User: The site on this YdhR family protein from Paracoccaceae mixes greasy side chains, charged groups and exposed backbone across helix, loop and strand. How can a nanobody cover the greasy parts while giving the polar groups partners to replace the water they lose?

Target: MIRPAFLLPRPLGGLALVEALFRRPDTPAPDGSTRGWGERISSAVAKLLMRGIAAGYSAKSDPPQGPQGGPVMLHITFRYTDLPERFRREMDEAAPFLSHVPGLISKLWAEDGAGQAAGNYLFDCRRNARMYLDEIFARGPGADPRILDVSIRILDVLTGPSRMTRALP

Starting nanobody: EVQLVESGGGLVQAGGSLGLSCSASGLTEPAYMSGWYRQAPGKQREFVARIVGRGYTVYADTVKGRFTISRDNAKNTVYLQMNSLKPEDTAVYYCSSLVFDSPDYWGQGTLVTVSS

This is the structural model for those sequences.
Amino acid sequence: MIRPAFLLPRPLGGLALVEALFRRPDTPAPDGSTRGWGERISSAVAKLLMRGIAAGYSAKSDPPQGPQGGPVMLHITFRYTDLPERFRREMDEAAPFLSHVPGLISKLWAEDGAGQAAGNYLFDCRRNARMYLDEIFARGPGADPRILDVSIRILDVLTGPSRMTRALP
Amino acid sequence: EVQLVESGGGLVQAGGSLGLSCSASGLTEPAYMSGWYRQAPGKQREFVARIVGRGYTVYADTVKGRFTISRDNAKNTVYLQMNSLKPEDTAVYYCSSLVFDSPDYWGQGTLVTVSS
């Protein structure tokens, strides 16, 4: 556990956020030989959060999208061509930043150790799931040539059965 | 109903160029991710290129530097410009589009033949 260095009240607070924002602007080639999707997610989340801070308003304080926007499940599957160890380091890099994605309630990270991965995300509403896809996923795994066969579904959560089986708070 | 129609396939000499397009009809919103795949006789379908979100592009190593994917969201059309073609690029090329809340859509394919 690396929580002593990570567990500060703001483990993603000012210092980590600043470091992710001020990464060098020159990026490795799209073939990804030096920079992976984990760092790309970290940078994308940091930029999203700073956009809200710089504007003086939260990015999620946008106009109402309508009276109904119940929770959704975002289900993403893909294959990866990296070694499983490197893929796991990408997840370790991304996960702390992903925990700050607006509207993300929970995420199960899963893989078979042989090149197939899945994520089940619970979002508070469809709009926030789409924002994650546009601002974070597309810049991270979506733009990484080592990530293949991407499948994405956004499904309305059936709240009754889901609470009955402890999948909603 | 959503339909994807590929066009631009044909016969071309090695070293030549060919532009493919994929026109989508029936979409209620622009595709989030669109891509090109190809299948040569006796081989599995393989990834060629994709364009994601606001324009992030990804290419297979075998085509990097020679092929360019692009998109016109106003026309719901995805393009694949293929330069410096080789006989091993001979295949049926398929486009696909992913729209949120829907299964992936696929075209029926367009044949590209590169003669030596």
């Amino acid at each position: 556990m690396i929580r002593p260095a990570f567990l500060l009240p703001r483990p993603l607070g000012g210092l980590a956020l600043v470091e992710a924002l001020f990464r060098r602007p020159d990026t490795p080639a799209p073939d990804g030989s030096t920079r992976g999707w984990g760092e790309r997610i970290s940078s994308a989340v940091a930029k999203l959060l700073m956009r809200g801070i710089a504007a003086g308003y939260s990015a999620k304080s946008d106009p109402p999208q309508g009276p109904q926007g119940g929770p959704v499940m975002l289900h993403i599957t893909f294959r990866y061509t990296d070694l499983p160890e490197r893929f796991r380091r990408e997840m370790d890099e991304a996960a702390p930043f992903l925990s700050h994605v607006p509207g993300l309630i929970s995420k199960l990270w899963a893989e078979d150790g042989a090149g197939q991965a899945a994520g089940n995300y619970l979002f508070d509403c469809r709009r926030n799931a789409r924002m994650y896809l546009d601002e974070i996923f597309a810049r991270g795994p979506g733009a990484d040539p080592r990530i293949l066969d991407v499948s994405i579904r956004i499904l309305d959560v059936l709240t009754g059965p889901s609470r009955m089986t402890r999948a909603l708070p | 109903e959503v339909q994807l129609v590929e066009s631009g396939g044909g016969l071309v000499q090695a070293g030549g160029s060919l532009g493919l397009s994929c026109s989508a009809s029936g979409l209620t919103e622009p595709a989030y991710m669109s891509g090109w795949y190809r299948q040569a006789p006796g081989k599995q379908r393989e990834f060629v290129a994709r364009i994601v979100g606001r324009g992030y592009t990804v290419y297979a190593d075998t085509v990097k530097g020679r092929f360019t994917i692009s998109r016109d969201n106003a026309k719901n059309t995805v393009y694949l410009q293929m330069n410096s073609l080789k006989p091993e690029d001979t295949a049926v090329y398929y486009c696909s589009s992913l729209v949120f809340d829907s299964p992936d859509y696929w075209g029926q394919g367009t044949l590209v033949t590169v003669s030596s």

Model: We can explore that by comparing each round of substitutions with the parent sequence, the best design up to that point. Every structure and outcome here is predicted, and none comes from measurement. Numbering runs sequentially along each chain, without an antibody scheme, and substitutions are always in the binder.

User: A basic question first: what does serine in place of Glu29 do to affinity?

Model: It reduces predicted affinity. Glu29, in CDR1, forms a salt bridge with target Arg130, whereas the short, neutral serine finds no lasting partner. Losing that charge pair is the likely cost, and Glu29 stays.

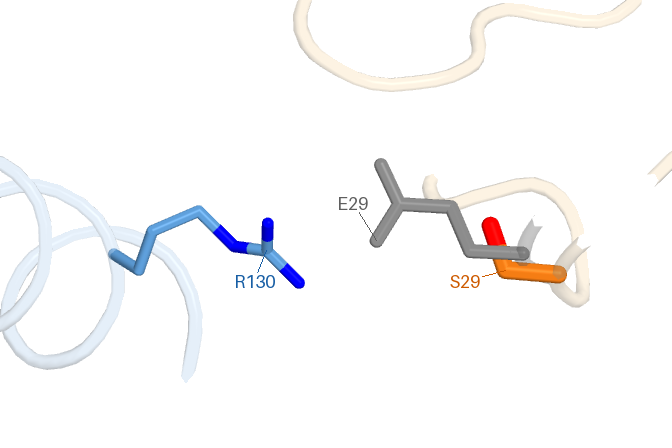
Serine in place of Glu29 near target Arg130, with the old side chain gray, the new one orange and the target blue. Only one of the repeated predictions is pictured each time, with dashes for its possible hydrogen bonds; the text counts only contacts that most of the models share.

User: Is binding enhanced by glycine in place of Phe100?

Model: No, predicted binding is greatly diminished. Phe100, in CDR3, rests against target Arg130, Leu133 and Ile154, and with glycine no reliable binding arrangement emerges. Removing the side chain probably uncovers a hydrophobic patch and may loosen the loop.

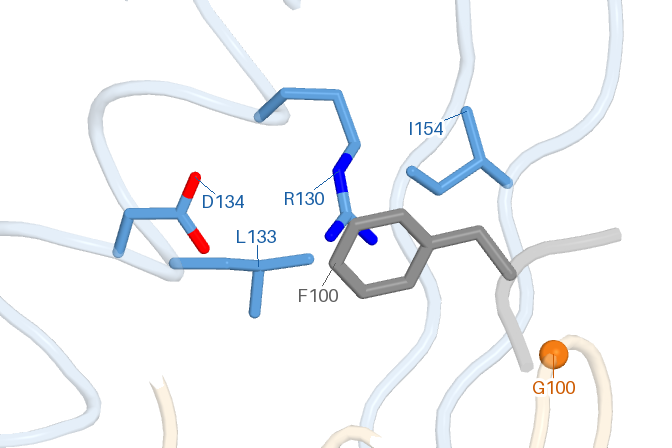
Glycine in place of Phe100, with target Arg130, Leu133, Asp134 and Ile154.

User: Is a variant with aspartate in place of Glu29 and threonine in place of Tyr32 going to bind worse?

Model: Yes, far worse in the prediction. In the parent sequence, Glu29 pairs with target Arg130, while Tyr32 lies against target Leu133, Ala138 and Ile152 and hydrogen-bonds to the backbone at Leu133 and Ala138. The variant cannot be placed with confidence. Both side chains get shorter, but neither substitution can be blamed alone.

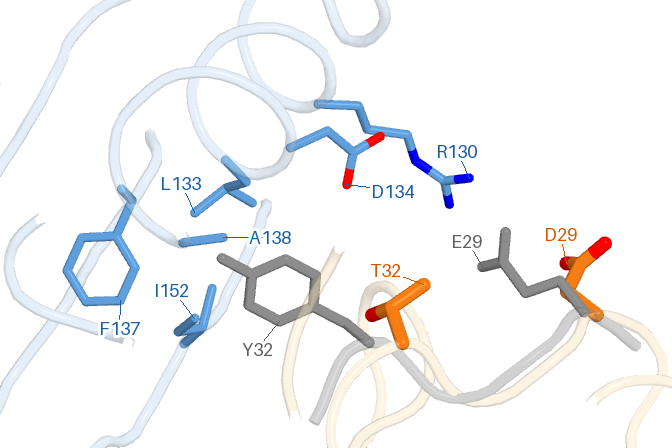
Aspartate in place of Glu29 and threonine in place of Tyr32, laid onto the earlier pose near target Arg130, Leu133, Ala138 and Ile152.

User: Should I expect valine in place of Tyr56 to boost binding?

Model: Yes, a boost is predicted. Tyr56, in CDR2, touches target Ala138, Arg139 and Ala143 and hydrogen-bonds to Arg139. Valine keeps only the alanine contacts, while binder Arg54 gains packing and a salt bridge with target Asp134. A compact side chain may let this loop settle better against the helix. Val56 joins the parent sequence.

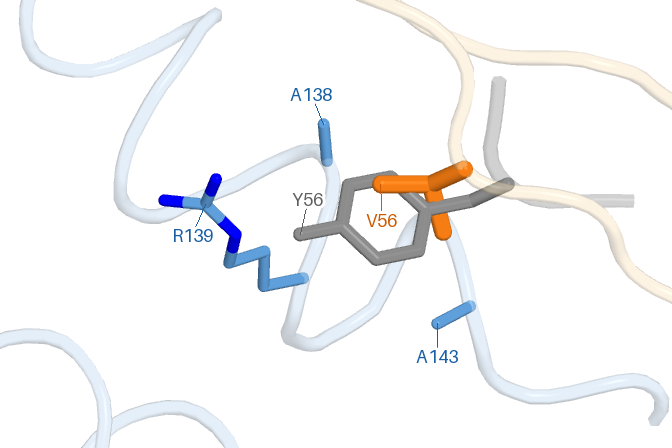
Valine in place of Tyr56, with target Ala138, Arg139 and Ala143.

User: What does glutamate in place of Ser102 do to affinity?

Model: It leaves computed affinity about the same. Ser102 has no persistent contact in this parent sequence, and glutamate only grazes target Arg153. The opposite charges form no salt bridge, and serine stays.

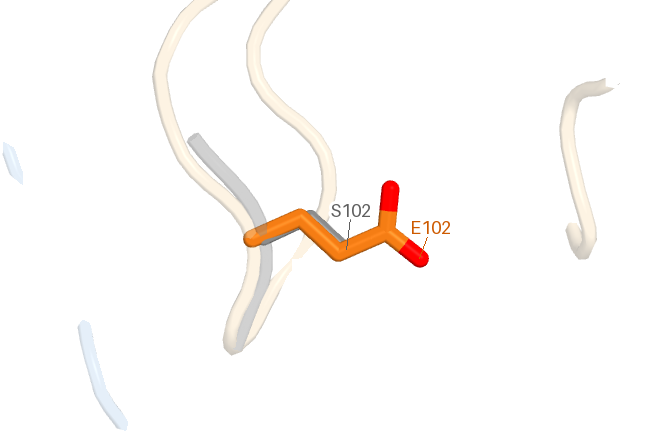
Glutamate in place of Ser102, with no target residue close enough to draw.

User: Is binding enhanced by isoleucine in place of Phe100?

Model: Yes, modelled binding is enhanced. Isoleucine gives up the ring's contacts with target Arg130 and Leu133 but keeps those with Ile152 and Ile154. Binder Asp101 loses its salt bridge to target Arg126, yet gains a backbone-to-backbone hydrogen bond with Ile152 and packing against Arg153. A smaller group that is still hydrophobic plausibly lets CDR3 lie closer to the strand. Ile100 is carried forward.

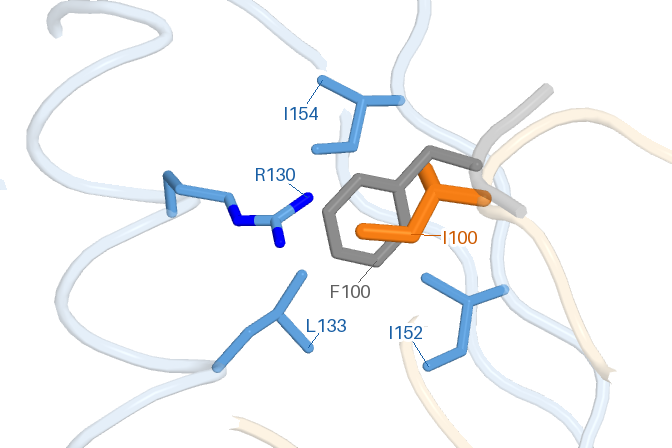
Isoleucine in place of Phe100, with target Arg130, Leu133, Ile152 and Ile154.

User: With methionine in place of Leu98 and asparagine in place of Asp101, is the nanobody going to bind worse?

Model: No, it is predicted to bind better. Leu98 touches target Val150 and Ile152, and methionine keeps just Ile152. Asparagine preserves aspartate's hydrogen bonds to the target backbone at Ile152 and Ile154 and its contact with Arg153, but loses the packing against Ile154. These contacts do not explain the gain, and neither substitution earns sole credit. Both enter the parent sequence.

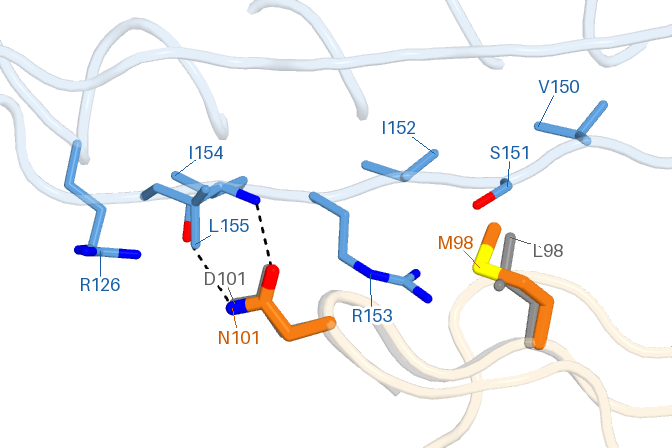
Methionine in place of Leu98 and asparagine in place of Asp101, with target Val150, Ile152, Arg153 and Ile154.

User: Should I expect a boost from arginine in place of Tyr32?

Model: No, expect a decline. Tyrosine now nestles against target Leu133, Phe137 and Ile152 and hydrogen-bonds to the Leu133 backbone. Arginine still touches Leu133 and gains a salt bridge with target Asp134, but loses the rest and sits near the positive Arg130. Repulsion on top of lost packing probably outweighs the new bridge.

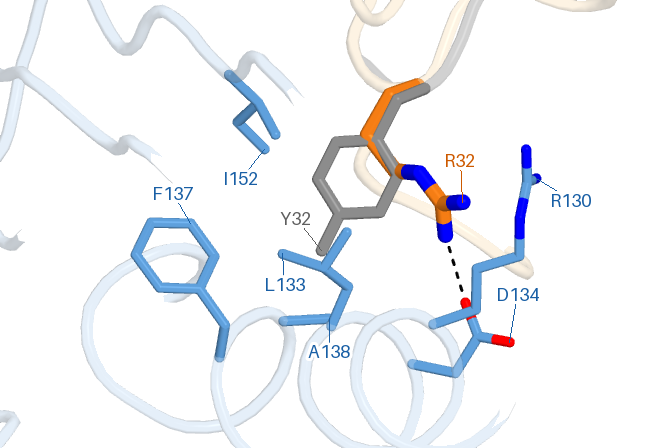
Arginine in place of Tyr32, with target Arg130, Leu133, Asp134 and Phe137.

User: What do isoleucine in place of Tyr32 and isoleucine in place of Asn101 do to affinity?

Model: They sharply reduce predicted affinity. No dependable complex emerges, so the new contacts are unknown. Tyr32 and Asn101 both hydrogen-bond to target backbone, on helix and strand respectively, which an isoleucine side chain cannot do. That may contribute, but the two effects cannot be separated.

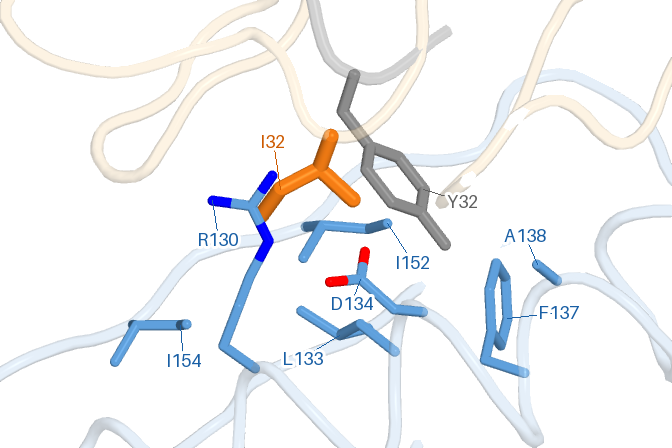
Isoleucine in place of Tyr32, with target Leu133, Phe137, Ile152 and Ile154.

User: Is binding enhanced by serine in place of Tyr32 together with tyrosine in place of Arg54?

Model: No, computed binding is diminished. Serine holds none of Tyr32's contacts, and Tyr54 touches target Asp134 without arginine's salt bridge. Binder Val56 also loses target Ala138. Binder Met33 and Met98 pick up target Phe137 and Val150 respectively, apparently too little to compensate. This round alone cannot apportion the loss.

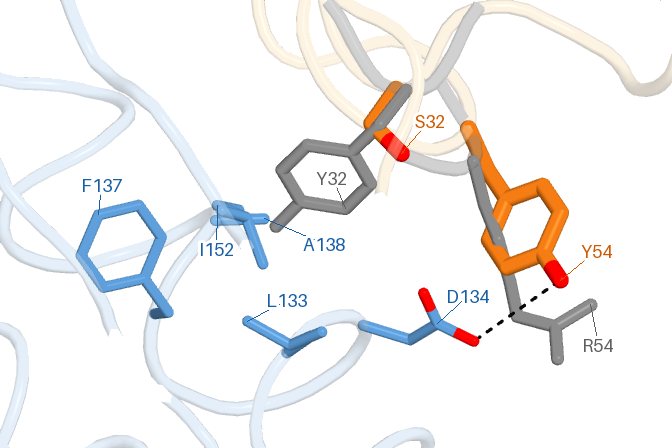
Serine in place of Tyr32 and tyrosine in place of Arg54, with target Leu133, Asp134, Phe137 and Ile152.

User: Is a variant with lysine in place of Val52 and proline in place of Asp104 going to bind worse?

Model: Yes, worse binding is predicted. Val52 fits against target Ala138 and Gly142; lysine keeps Ala138 and forms a salt bridge with Asp134. Proline loses Asp104's faint contact with target Val150. Elsewhere, binder Tyr37 gains a hydrogen bond to target Asp149 and Met98 meets target Ser151, while Val56 leaves Ala138. Lysine may crowd the helix, or proline may distort CDR3. Neither is kept.

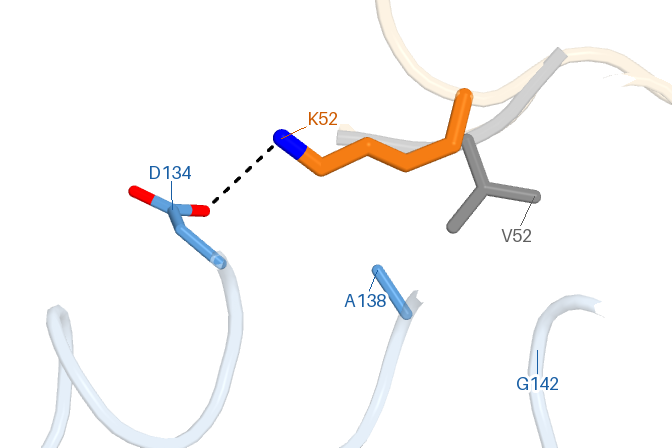
Lysine in place of Val52, with target Asp134, Ala138 and Gly142.

User: Should I expect glycine in place of Ser102 to boost binding?

Model: No, expect essentially no change. Ser102 now makes a backbone hydrogen bond to target Arg153, and glycine does too, while binder Met98 adds contact with target Val150. A backbone bond needs no side chain, which probably explains the tolerance. Serine remains.

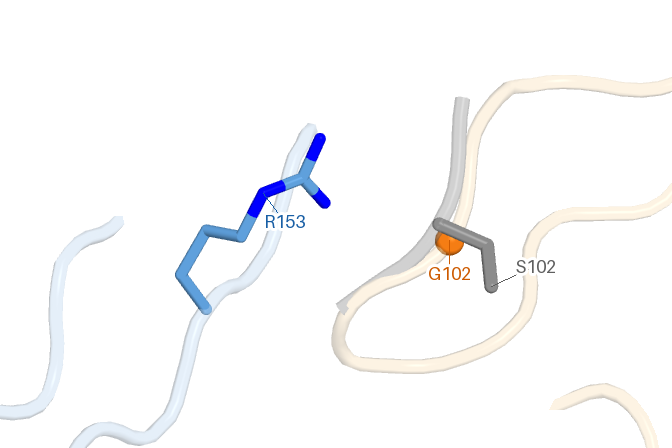
Glycine in place of Ser102, with target Arg153.

User: What do leucine in place of Met98 and aspartate in place of Ser102 do to affinity?

Model: They leave predicted affinity about where it is. Leucine adds target Val150 and Ser151 to methionine's contact with Ile152, and aspartate retains the backbone bond to target Arg153. Broader contact brings no evident benefit in this pairing, so the parent sequence stands.

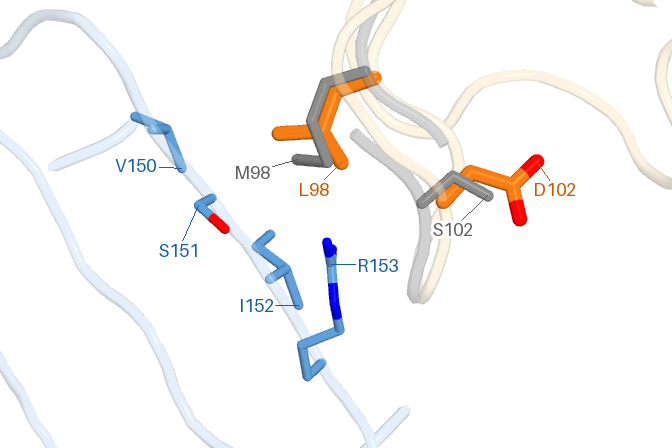
Leucine in place of Met98 and aspartate in place of Ser102, with target Val150, Ser151, Ile152 and Arg153.

User: Is binding enhanced by phenylalanine in place of Tyr32 and isoleucine in place of Tyr59?

Model: No, modelled binding is essentially unaltered. Phenylalanine loses the hydrogen bond to target Leu133 but still covers Leu133, Phe137 and Ile152, suggesting that the hydroxyl is dispensable. Either residue at binder position 59 merely brushes target Pro145. Neither substitution is adopted.

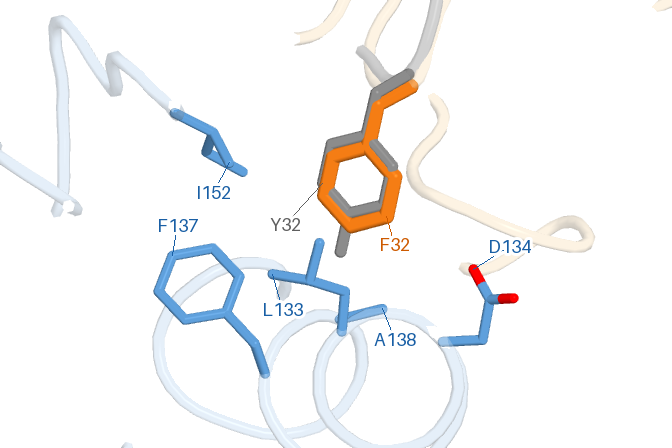
Phenylalanine in place of Tyr32, with target Leu133, Phe137 and Ile152.

User: Is the variant with threonine in place of Arg50 going to bind worse?

Model: Yes, it is computed to bind far worse. Arg50, in CDR2, hydrogen-bonds to the target backbone at Pro141, Gly142, Asp144 and Ile147, where helix gives way to loop. Threonine makes no stable contact, and binder Phe47, Val52 and Val56 lose target Leu148, Gly142 and Ala143 respectively. Arginine's long reach and many hydrogen-bond donors suit a cluster of carbonyls, and probably anchor the surrounding packing.

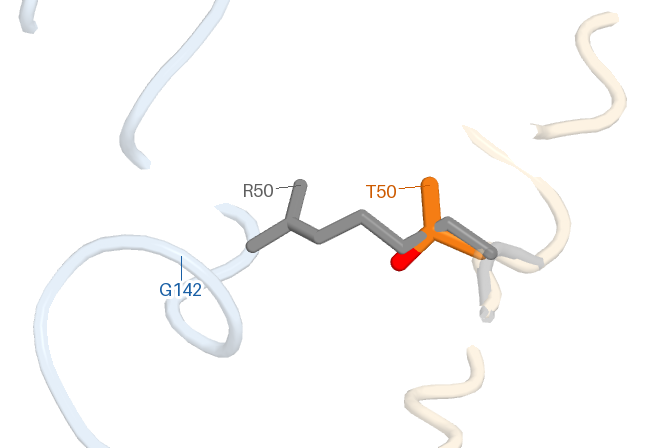
Threonine in place of Arg50 near target Gly142, with the old binder laid onto the new pose.

User: Should I expect a boost from glutamate in place of Tyr32?

Model: No, expect about the same binding. Glutamate gives up tyrosine's packing and hydrogen bond but forms a salt bridge with target Arg130, despite lying near the negative Asp134. Binder Met33 and Met98 gain target Phe137 and Val150, while Val52 loses target Gly142. The bridge and added packing may offset the missing ring. Tyr32 stays.

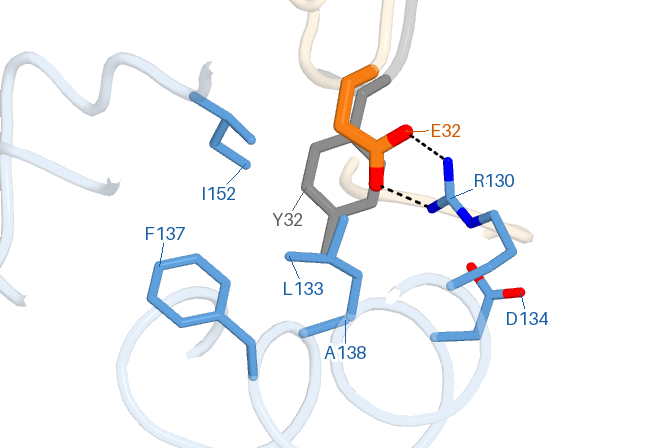
Glutamate in place of Tyr32, with target Arg130, Leu133, Asp134 and Phe137.

User: What does tyrosine in place of Arg54 do to affinity on its own?

Model: It leaves predicted affinity much the same. Tyrosine still leans on target Asp134, with a hydrogen bond replacing the salt bridge, and binder Val52 loses target Gly142. This points to serine at position 32 as the likelier cause of the earlier paired decline. Arg54 is retained.

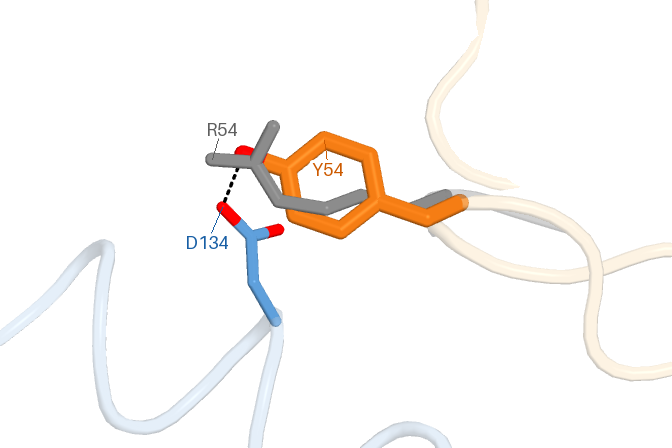
Tyrosine in place of Arg54, with target Asp134.

User: Which design comes out best overall?

Model: The one with valine in place of Tyr56, methionine in place of Leu98, isoleucine in place of Phe100 and asparagine in place of Asp101. It is predicted to bind far better than the starting nanobody, and its interface is modelled with confidence.

Its sequence: EVQLVESGGGLVQAGGSLGLSCSASGLTEPAYMSGWYRQAPGKQREFVARIVGRGVTVYADTVKGRFTISRDNAKNTVYLQMNSLKPEDTAVYYCSSMVINSPDYWGQGTLVTVSS

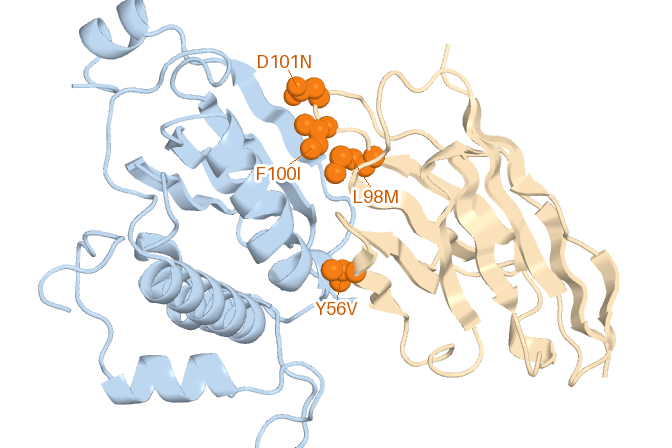
The whole final complex, with the target pale blue, the binder pale orange and side chains that differ from the start as orange spheres.

User: So what does this target want from a binder?

Model: The predictions favor hydrogen bonds to the target's backbone, surrounded by compact hydrophobic packing. Binder Arg50 appears to anchor the end of the helix and the following loop, flanked by Phe47, Val52, Val56 and Val58. Along the target strand, they favor isoleucine at binder position 100, methionine or leucine at 98, and hydrogen bonding from Asn101, whose benefit is seen only together with Met98.

Binder position 32 does best with an aromatic ring, or with a glutamate that pairs with target Arg130. Position 54 accepts arginine or tyrosine as a partner for target Asp134, and position 102 is tolerant.

The predictions argue against threonine at 50, glycine at 100, serine at 29 and arginine at 32. Serine, threonine or isoleucine at 32, isoleucine at 101, lysine at 52 and proline at 104 are also suspect, though each appears only in a paired substitution. A new salt bridge is no guarantee of better predicted binding when it costs existing packing.